A binder for this site on the mitochondrial acyl carrier protein of Dictyostelia faced a largely helical surface crowded with aspartate and glutamate. Carboxylates are costly to remove from water, yet here they surrounded the few nonpolar side chains available for packing. All structures and binding outcomes described here were computed, and none was measured.

The target sequence was: MIRNTFKLVSNIAVRPAFSSTFVRQPIVASSMMVRNYGSISEKEITDRVIGVVSQYDKVSGKTVTPTTTFKELGLDSLDSADILVAVEEEFGIEIPDEEADKITSCAETISYLRKTPTAK

The starting binder, a nanobody, was: QVQLQESGGGLVQPGGSLRLSCAASGFTVSDYAMSWVRQAPGEGREWVSYIRPSGGTAYYADSVKGRFTIARDNVKNTLYLLMDSLKSDDTAVYYCARHSDRRGRLSFRENIAVWGQGTQVTVSS

The two are predicted to dock like this:
């Protein structure tokens, strides 16, 4: 009879382990780091490309979508190069000249990055 | 002190060639992004070419692509603009420019830390 009463100490064990330590290291952050090791999702690429393009001074006040072209945004060839340099810095890559010359839209930027395994 | 000094401009006939030089002092030319910018009389500045730091990709305005080449000589600490098939529309003062090492949100048209004095190129028959 006395032994059963002492085994109800389980109430103490519930407090220390449950949330304080676990919540501070969210598994989502670890999963994102693992995904960023060799590959990032198309959604993440898309969101980051739109972010980079939307921050460009000449794009202020314009709507940018995953399919928006640089011409639709009123950008010339040097503006496009400037944006692509910003994309390279964002994703930690270098786009070869031949490939950069072909990129004229958000969609083409996203497509290139999806094919680029070193993109972070 | 940081300085850029252009040279190599002059009078040339259409179809001719020139090599512009930009001697850099006070910094290593390969450590920074560099540009050539030109200004024709009565006009605004027009971006001609951009080159990334050390081993980096070069970019050109459509008006000069295939005719002009930007290059660096790290031994001489000098930036070049090799200009071929020159046209009357290429007549301008040509400036060498060094970009800041911090890009931030600035376009590279706005991200210039140092300008040279300019060298005149005149293309006339």
């Amino acid at each position: 009879m006395i032994r059963n009463t002492f085994k109800l100490v389980s109430n103490i064990a519930v407090r220390p382990a449950f949330s304080s330590t676990f919540v501070r290291q969210p598994i989502v952050a670890s999963s994102m780091m693992v995904r960023n090791y060799g590959s990032i999702s198309e959604k993440e690429i898309t969101d980051r490309v739109i972010g980079v393009v939307s921050q460009y001074d000449k794009v202020s006040g314009k709507t940018v979508t995953p399919t928006t072209t640089f011409k639709e945004l009123g950008l010339d060839s040097l503006d496009s190069a400037d944006i692509l340099v910003a994309v390279e810095e964002e994703f930690g890559i270098e786009i070869p000249d031949e490939e950069a010359d072909k990129i004229t839209s958000c969609a083409e930027t996203i497509s290139y990055l999806r094919k680029t395994p070193t993109a972070k | 002190q940081v300085q850029l000094q252009e040279s190599g401009g002059g009078l040339v006939q259409p179809g001719g060639s020139l090599r512009l030089s930009c001697a850099a002092s006070g910094f290593t030319v390969s450590d920074y992004a560099m540009s050539w910018v030109r200004q024709a009389p009565g006009e605004g500045r027009e971006w001609v070419s951009y080159i990334r730091p050390s081993g980096g990709t070069a970019y050109y305005a459509d008006s000069v692509k295939g005719r002009f080449t930007i290059a660096r000589d790290n031994v001489k600490n000098t930036l070049y603009l090799l200009m071929d098939s020159l046209k009357s529309d290429d007549t301008a003062v040509y400036y060498c420019a060094r970009h800041s090492d911090r890009r931030g949100r600035l376009s590279f048209r706005e991200n210039i830390a140092v300008w040279g004095q300019g060298t005149q190129v005149t293309v006339s028959s």

Residues are numbered sequentially along each chain, without an antibody numbering scheme. In the starting binder's CDR2 loop, R52 formed a salt bridge with target E88, T57 hydrogen-bonded to target D97, and Y59 rested against target A81. In CDR3, R103 and F108 engaged target D82, and R109 paired with target D79. Each round tested substitutions in the parent sequence, meaning the best design up to that point.

## Round 1: R52Y

Swapping in R52Y left the nanobody a weaker predicted binder than the parent sequence. Tyrosine could not supply the charge that had paired this CDR2 position with target E88, and the variant had no reliable placement on the target.

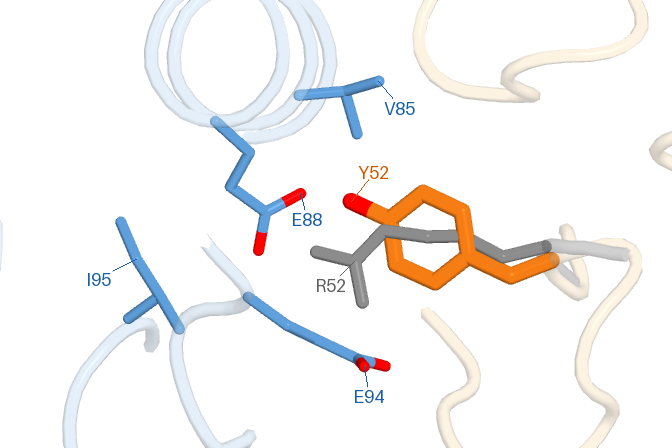
R52Y overlaid on the parent pose near target V85, E88, E94 and I95, with the old side chain gray, the new one orange and target residues blue. In every panel, a dashed line is a polar contact in that particular model; the text counts only contacts that most of the models share.

## Round 2: R52G

R52G rendered the binder less potent in the prediction. Glycine removed the side chain that had reached target E88 and may also have loosened the loop. No dependable binding geometry emerged.

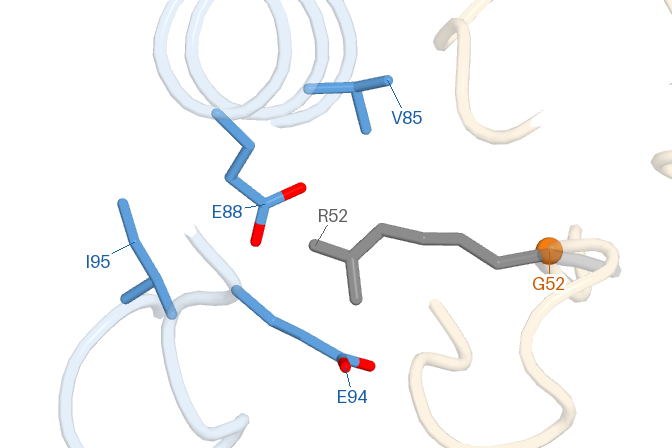
R52G overlaid on the parent pose near target V85, E88, E94 and I95.

## Round 3: R52N

Following R52N, predicted affinity decreased, and the binder's placement was again uncertain. Asparagine can donate hydrogen bonds but is short and neutral. All three replacements therefore suggested that pairing with target E88 depended on arginine's combination of charge and reach.

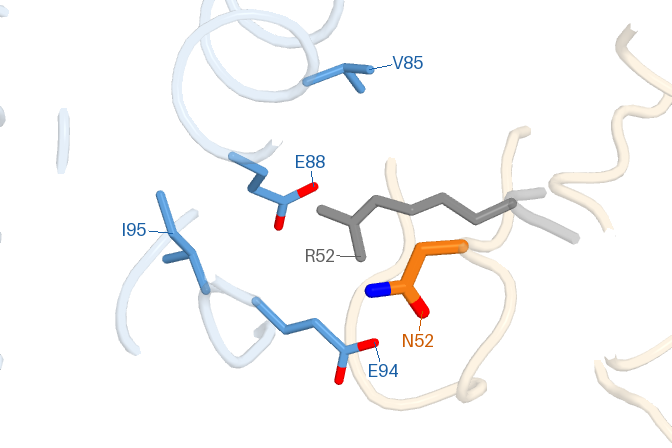
R52N beside target V85, E88, E94 and I95.

## Round 4: R52M + F108R

In the R52M + F108R variant, modelled binding was weaker than in the parent sequence. Methionine offered target E88 length without charge, while arginine replaced the CDR3 ring that had lain against target D82. Preserving net charge was apparently insufficient, although neither substitution could be blamed separately and the complex was poorly defined.

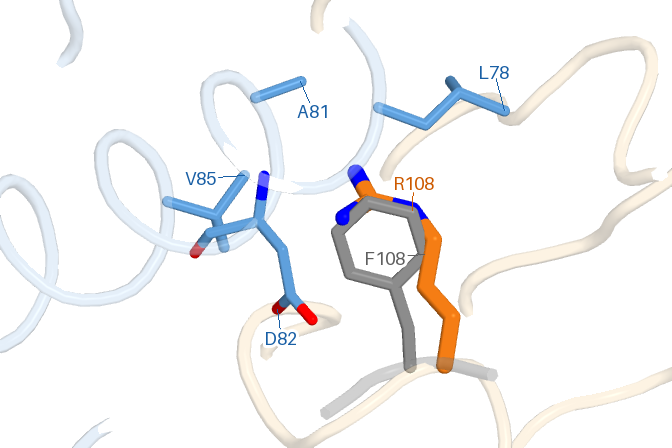
F108R overlaid on the parent pose near target L78, A81, D82 and V85.

## Round 5: T57N + L106R

With T57N + L106R, the computed complex seemed more tightly bound, and this variant became the parent sequence. Like threonine, N57 in CDR2 lay against target D97, but it also hydrogen-bonded to that residue's backbone and to target D101, plausibly because its amide reached farther. R106 in CDR3, like the leucine before it, made no persistent contact, though its charge may have suited the acidic surface. The two contributions were not separated.

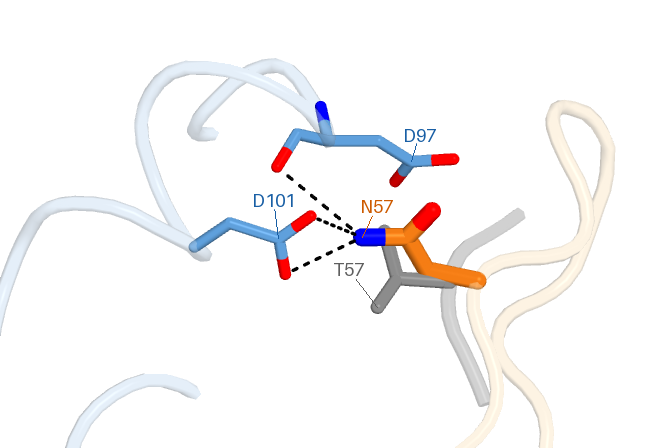
T57N near target D97 and D101, with the previous binder overlaid on the new pose.

## Round 6: R52Y + F108M

Once edited by R52Y + F108M, the nanobody was predicted to bind far less strongly. In the parent sequence, R52 now bridged target E88 and D97 and hydrogen-bonded to the backbone of target I95, while F108 covered target L78, A81, D82 and V85. Losing both the cation and the ring probably undermined polar and nonpolar contacts together, and no trustworthy pose remained.

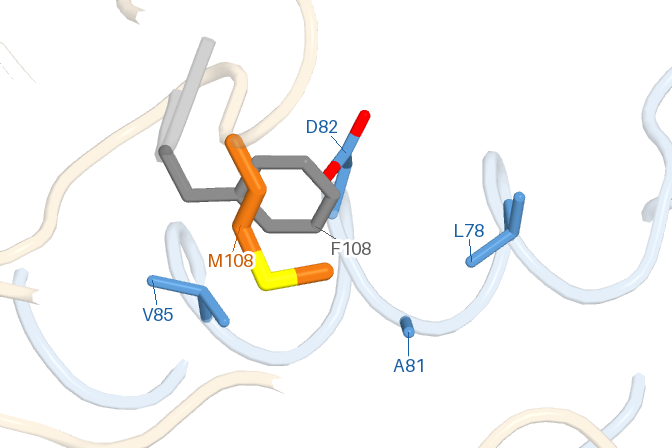
F108M beside target L78, A81, D82 and V85.

## Round 7: R105Y + S107D

Introducing R105Y + S107D into CDR3 left a much weaker predicted binder, with no settled position on the target. R105 had made no lasting contact, and S107 had only grazed target Y56 and D82, so lost contacts explained little. Electrostatics offered a likelier cause, since the pair removed a positive charge and added a carboxylate near target D82.

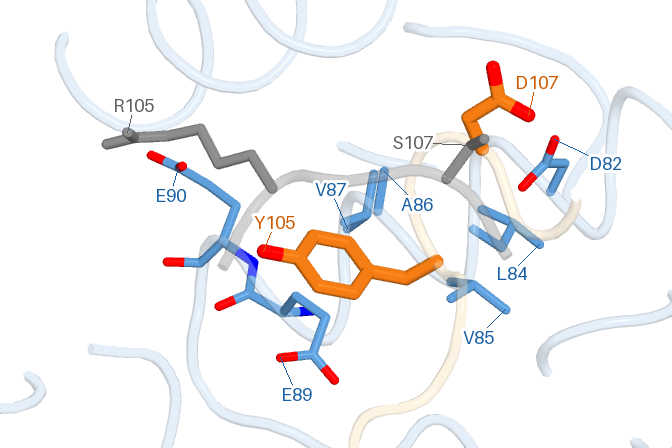
R105Y + S107D overlaid on the parent pose near target D82, V85, A86, E89 and E90.

## Round 8: F108H + R109F

F108H + R109F made the binder far less potent in the prediction. R109 had formed salt bridges with target D79 and D82 and a hydrogen bond with target Y56, none of which a phenylalanine side chain could reproduce. Histidine also put a more polar ring where F108 had packed. Any relief of repulsion between R109 and target K58 was apparently outweighed, and the variant could not be placed reliably.

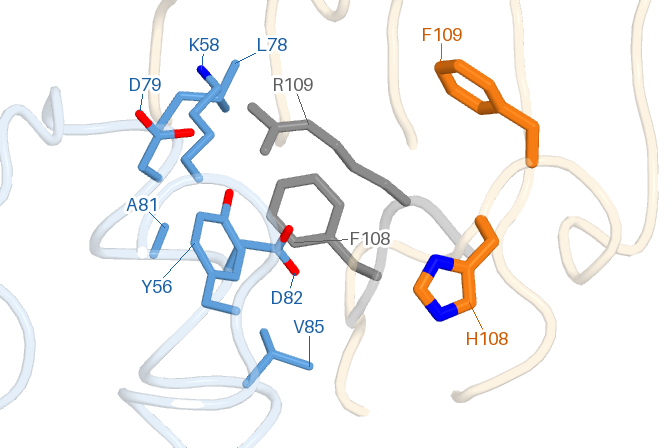
F108H + R109F overlaid on the parent pose near target Y56, K58, D79, A81, D82 and V85.

## Round 9: D101S

After D101S in the binder's CDR3, computed affinity fell. Neither residue contacted the target consistently, and binder G104 even gained a backbone hydrogen bond to target E89, so the contacts did not explain the result. The aspartate may have helped to shape the loop.

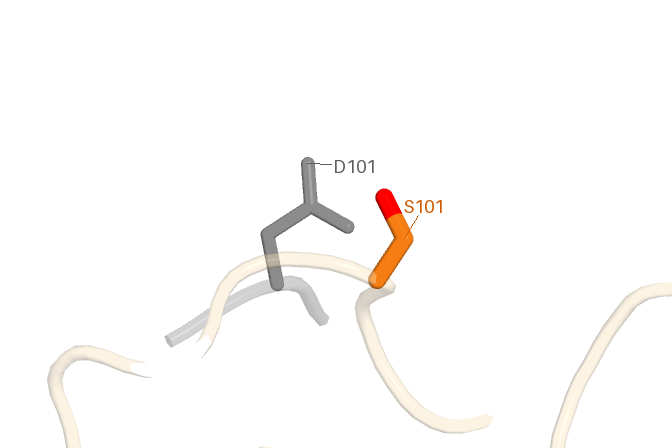
The binder's D101S substitution, with no target residue close enough to be drawn.

## Round 10: S54R

In the S54R variant, predicted binding was stronger than in the parent sequence, and the substitution was carried forward. Serine at this CDR2 position had found no steady partner, whereas the longer, cationic arginine formed a salt bridge with target E94. Elsewhere, binder G56 gained a backbone hydrogen bond to target D97, and binder R106 settled against target A86 and E90, suggesting a closer fit of both loops.

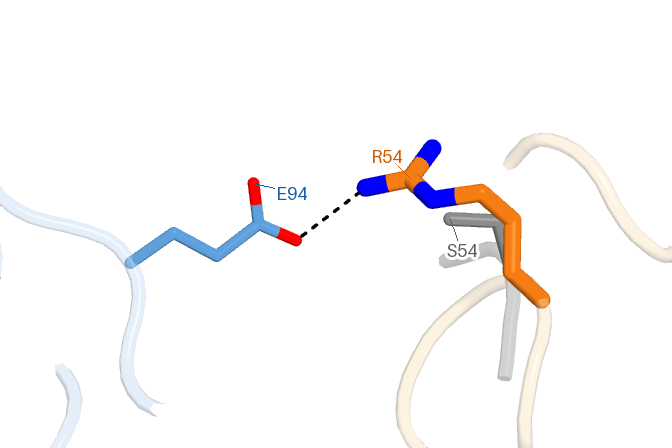
S54R beside target E94.

## Round 11: R52G + R102A

With R52G + R102A, the modelled complex seemed far more loosely bound and lacked a dependable geometry. Both arginines, from CDR2 and CDR3 respectively, had formed salt bridges with target E88, and R52 had also held target D97 and the I95 backbone. Truncating both presumably left that acidic patch without its counter-charges.

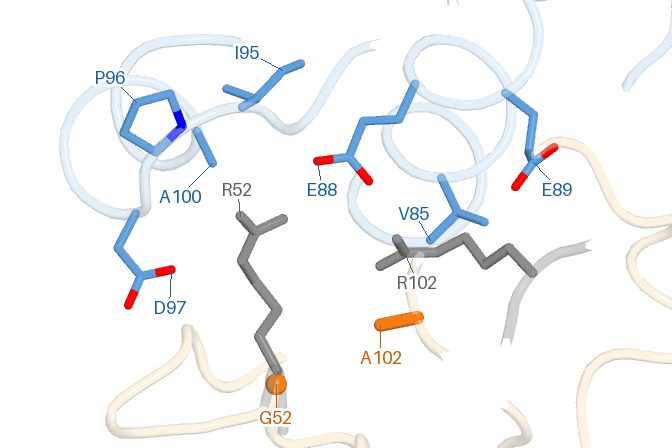
R52G + R102A overlaid on the parent pose near target E88, E89, I95 and D97.

## Round 12: I112V

Edited by I112V, the nanobody was expected to bind more strongly, and it became the parent sequence. Neither side chain at this CDR3 position touched the target steadily, leaving the gain unexplained by contacts. Valine, smaller by one carbon, may have altered the loop's internal packing.

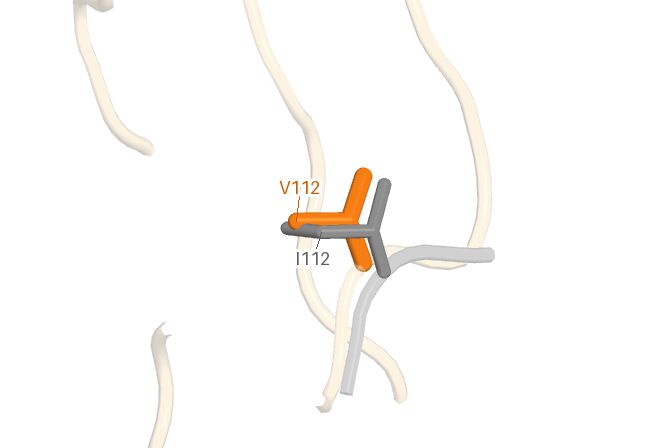
I112V, with no target residue close enough to be drawn.

## Round 13: F108L + R109K

Swapping in F108L + R109K produced a much weaker predicted binder. L108 retained the contacts with target D82 but lost those with A81 and V85. K109 kept the charge but none of arginine's bonds to target Y56, D79 and D82, and binder R106 no longer rested on target A86 and E90. Hydrophobicity and charge alone thus seemed insufficient, pointing to a need for the broad ring, the forked guanidinium group or both.

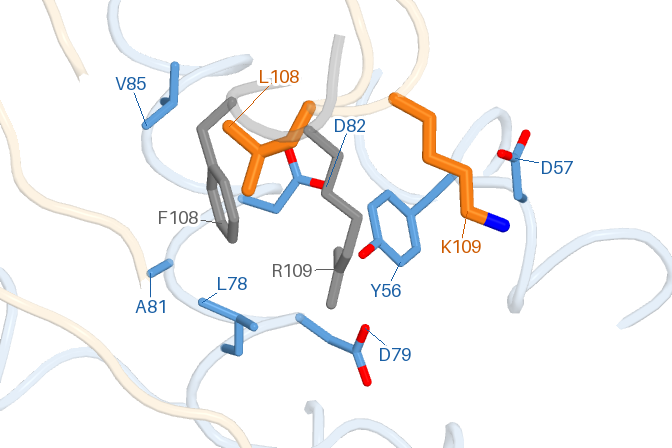
F108L + R109K beside target Y56, D79, A81, D82 and V85.

## Round 14: R106K

R106K rendered the binder far less potent than the parent sequence in the prediction. Arginine had lain along target A86, E89 and E90 and formed a salt bridge with E90, whereas lysine only brushed A86. Binder G56 also lost its bond to target D97, and binder F108 its contact with target V85. Because charge was unchanged, arginine's reach and flat hydrogen-bonding group probably made the difference.

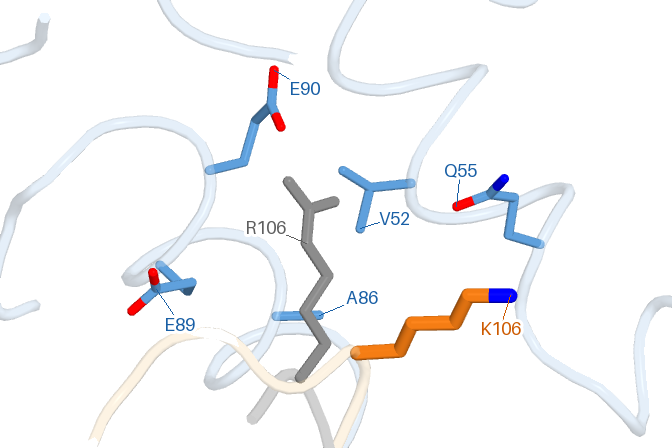
R106K beside target A86, E89 and E90.

## Round 15: N57T

Following the reversion N57T, predicted affinity was roughly maintained, and the parent sequence kept N57. Threonine made a backbone hydrogen bond to target D97 but lacked asparagine's packing there and its bond to target D101. Contacts of binder Y60 with target L78 and binder F108 with target V85 also disappeared, at little apparent cost. This hinted that L106R had mattered more in round 5, although the sequence had since changed.

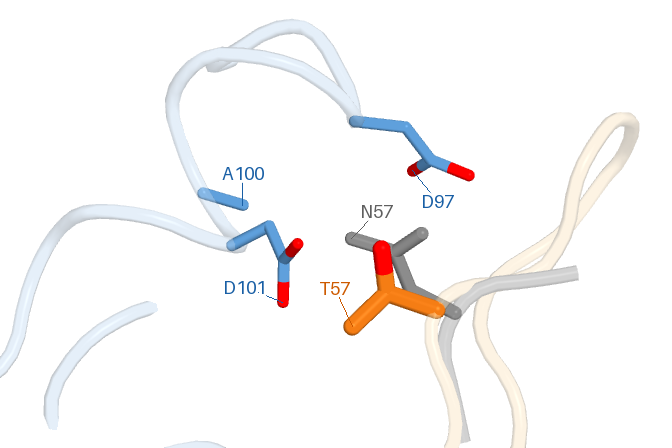
N57T beside target D97, A100 and D101.

## The resulting design

The best design carried S54R + T57N + L106R + I112V and was predicted to bind far better than the starting nanobody, with a confidently modelled interface.

Its sequence was: QVQLQESGGGLVQPGGSLRLSCAASGFTVSDYAMSWVRQAPGEGREWVSYIRPRGGNAYYADSVKGRFTIARDNVKNTLYLLMDSLKSDDTAVYYCARHSDRRGRRSFRENVAVWGQGTQVTVSS

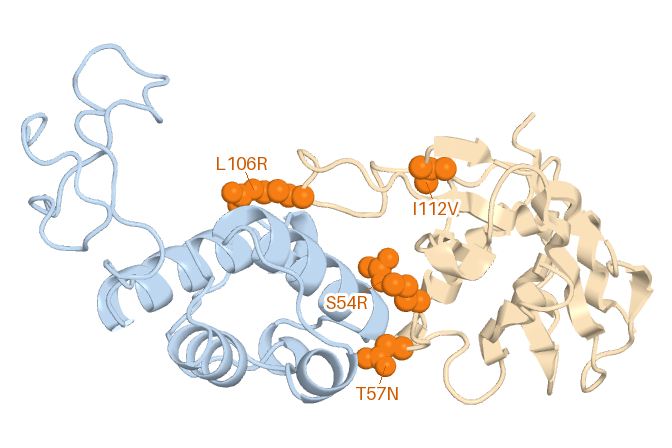
The final complex, with the target pale blue, the binder pale orange and side chains that differ from the start as orange spheres.

Overall, the predictions favored arginines placed within reach of particular target carboxylates: R52 at E88 and D97, R54 at E94, R106 at E90, and R109 at D79 and D82. Single substitutions supported the first three, whereas R109 was changed only together with F108. Nonpolar contact came from binder aromatics, with F108 over target A81 and V85, and the untested Y50 and Y59 against A81. Binder position 57 accepted asparagine or threonine, and position 112 favored valine over isoleucine.

The predictions disfavored neutral replacements for binder R52, lysine at 106, the paired changes that removed F108, and the acidifying R105Y + S107D pair. They also disfavored replacing the binder's own D101 with serine, so a more positive net charge was not enough. What this target appeared to want was well-positioned guanidinium groups around an aromatic patch.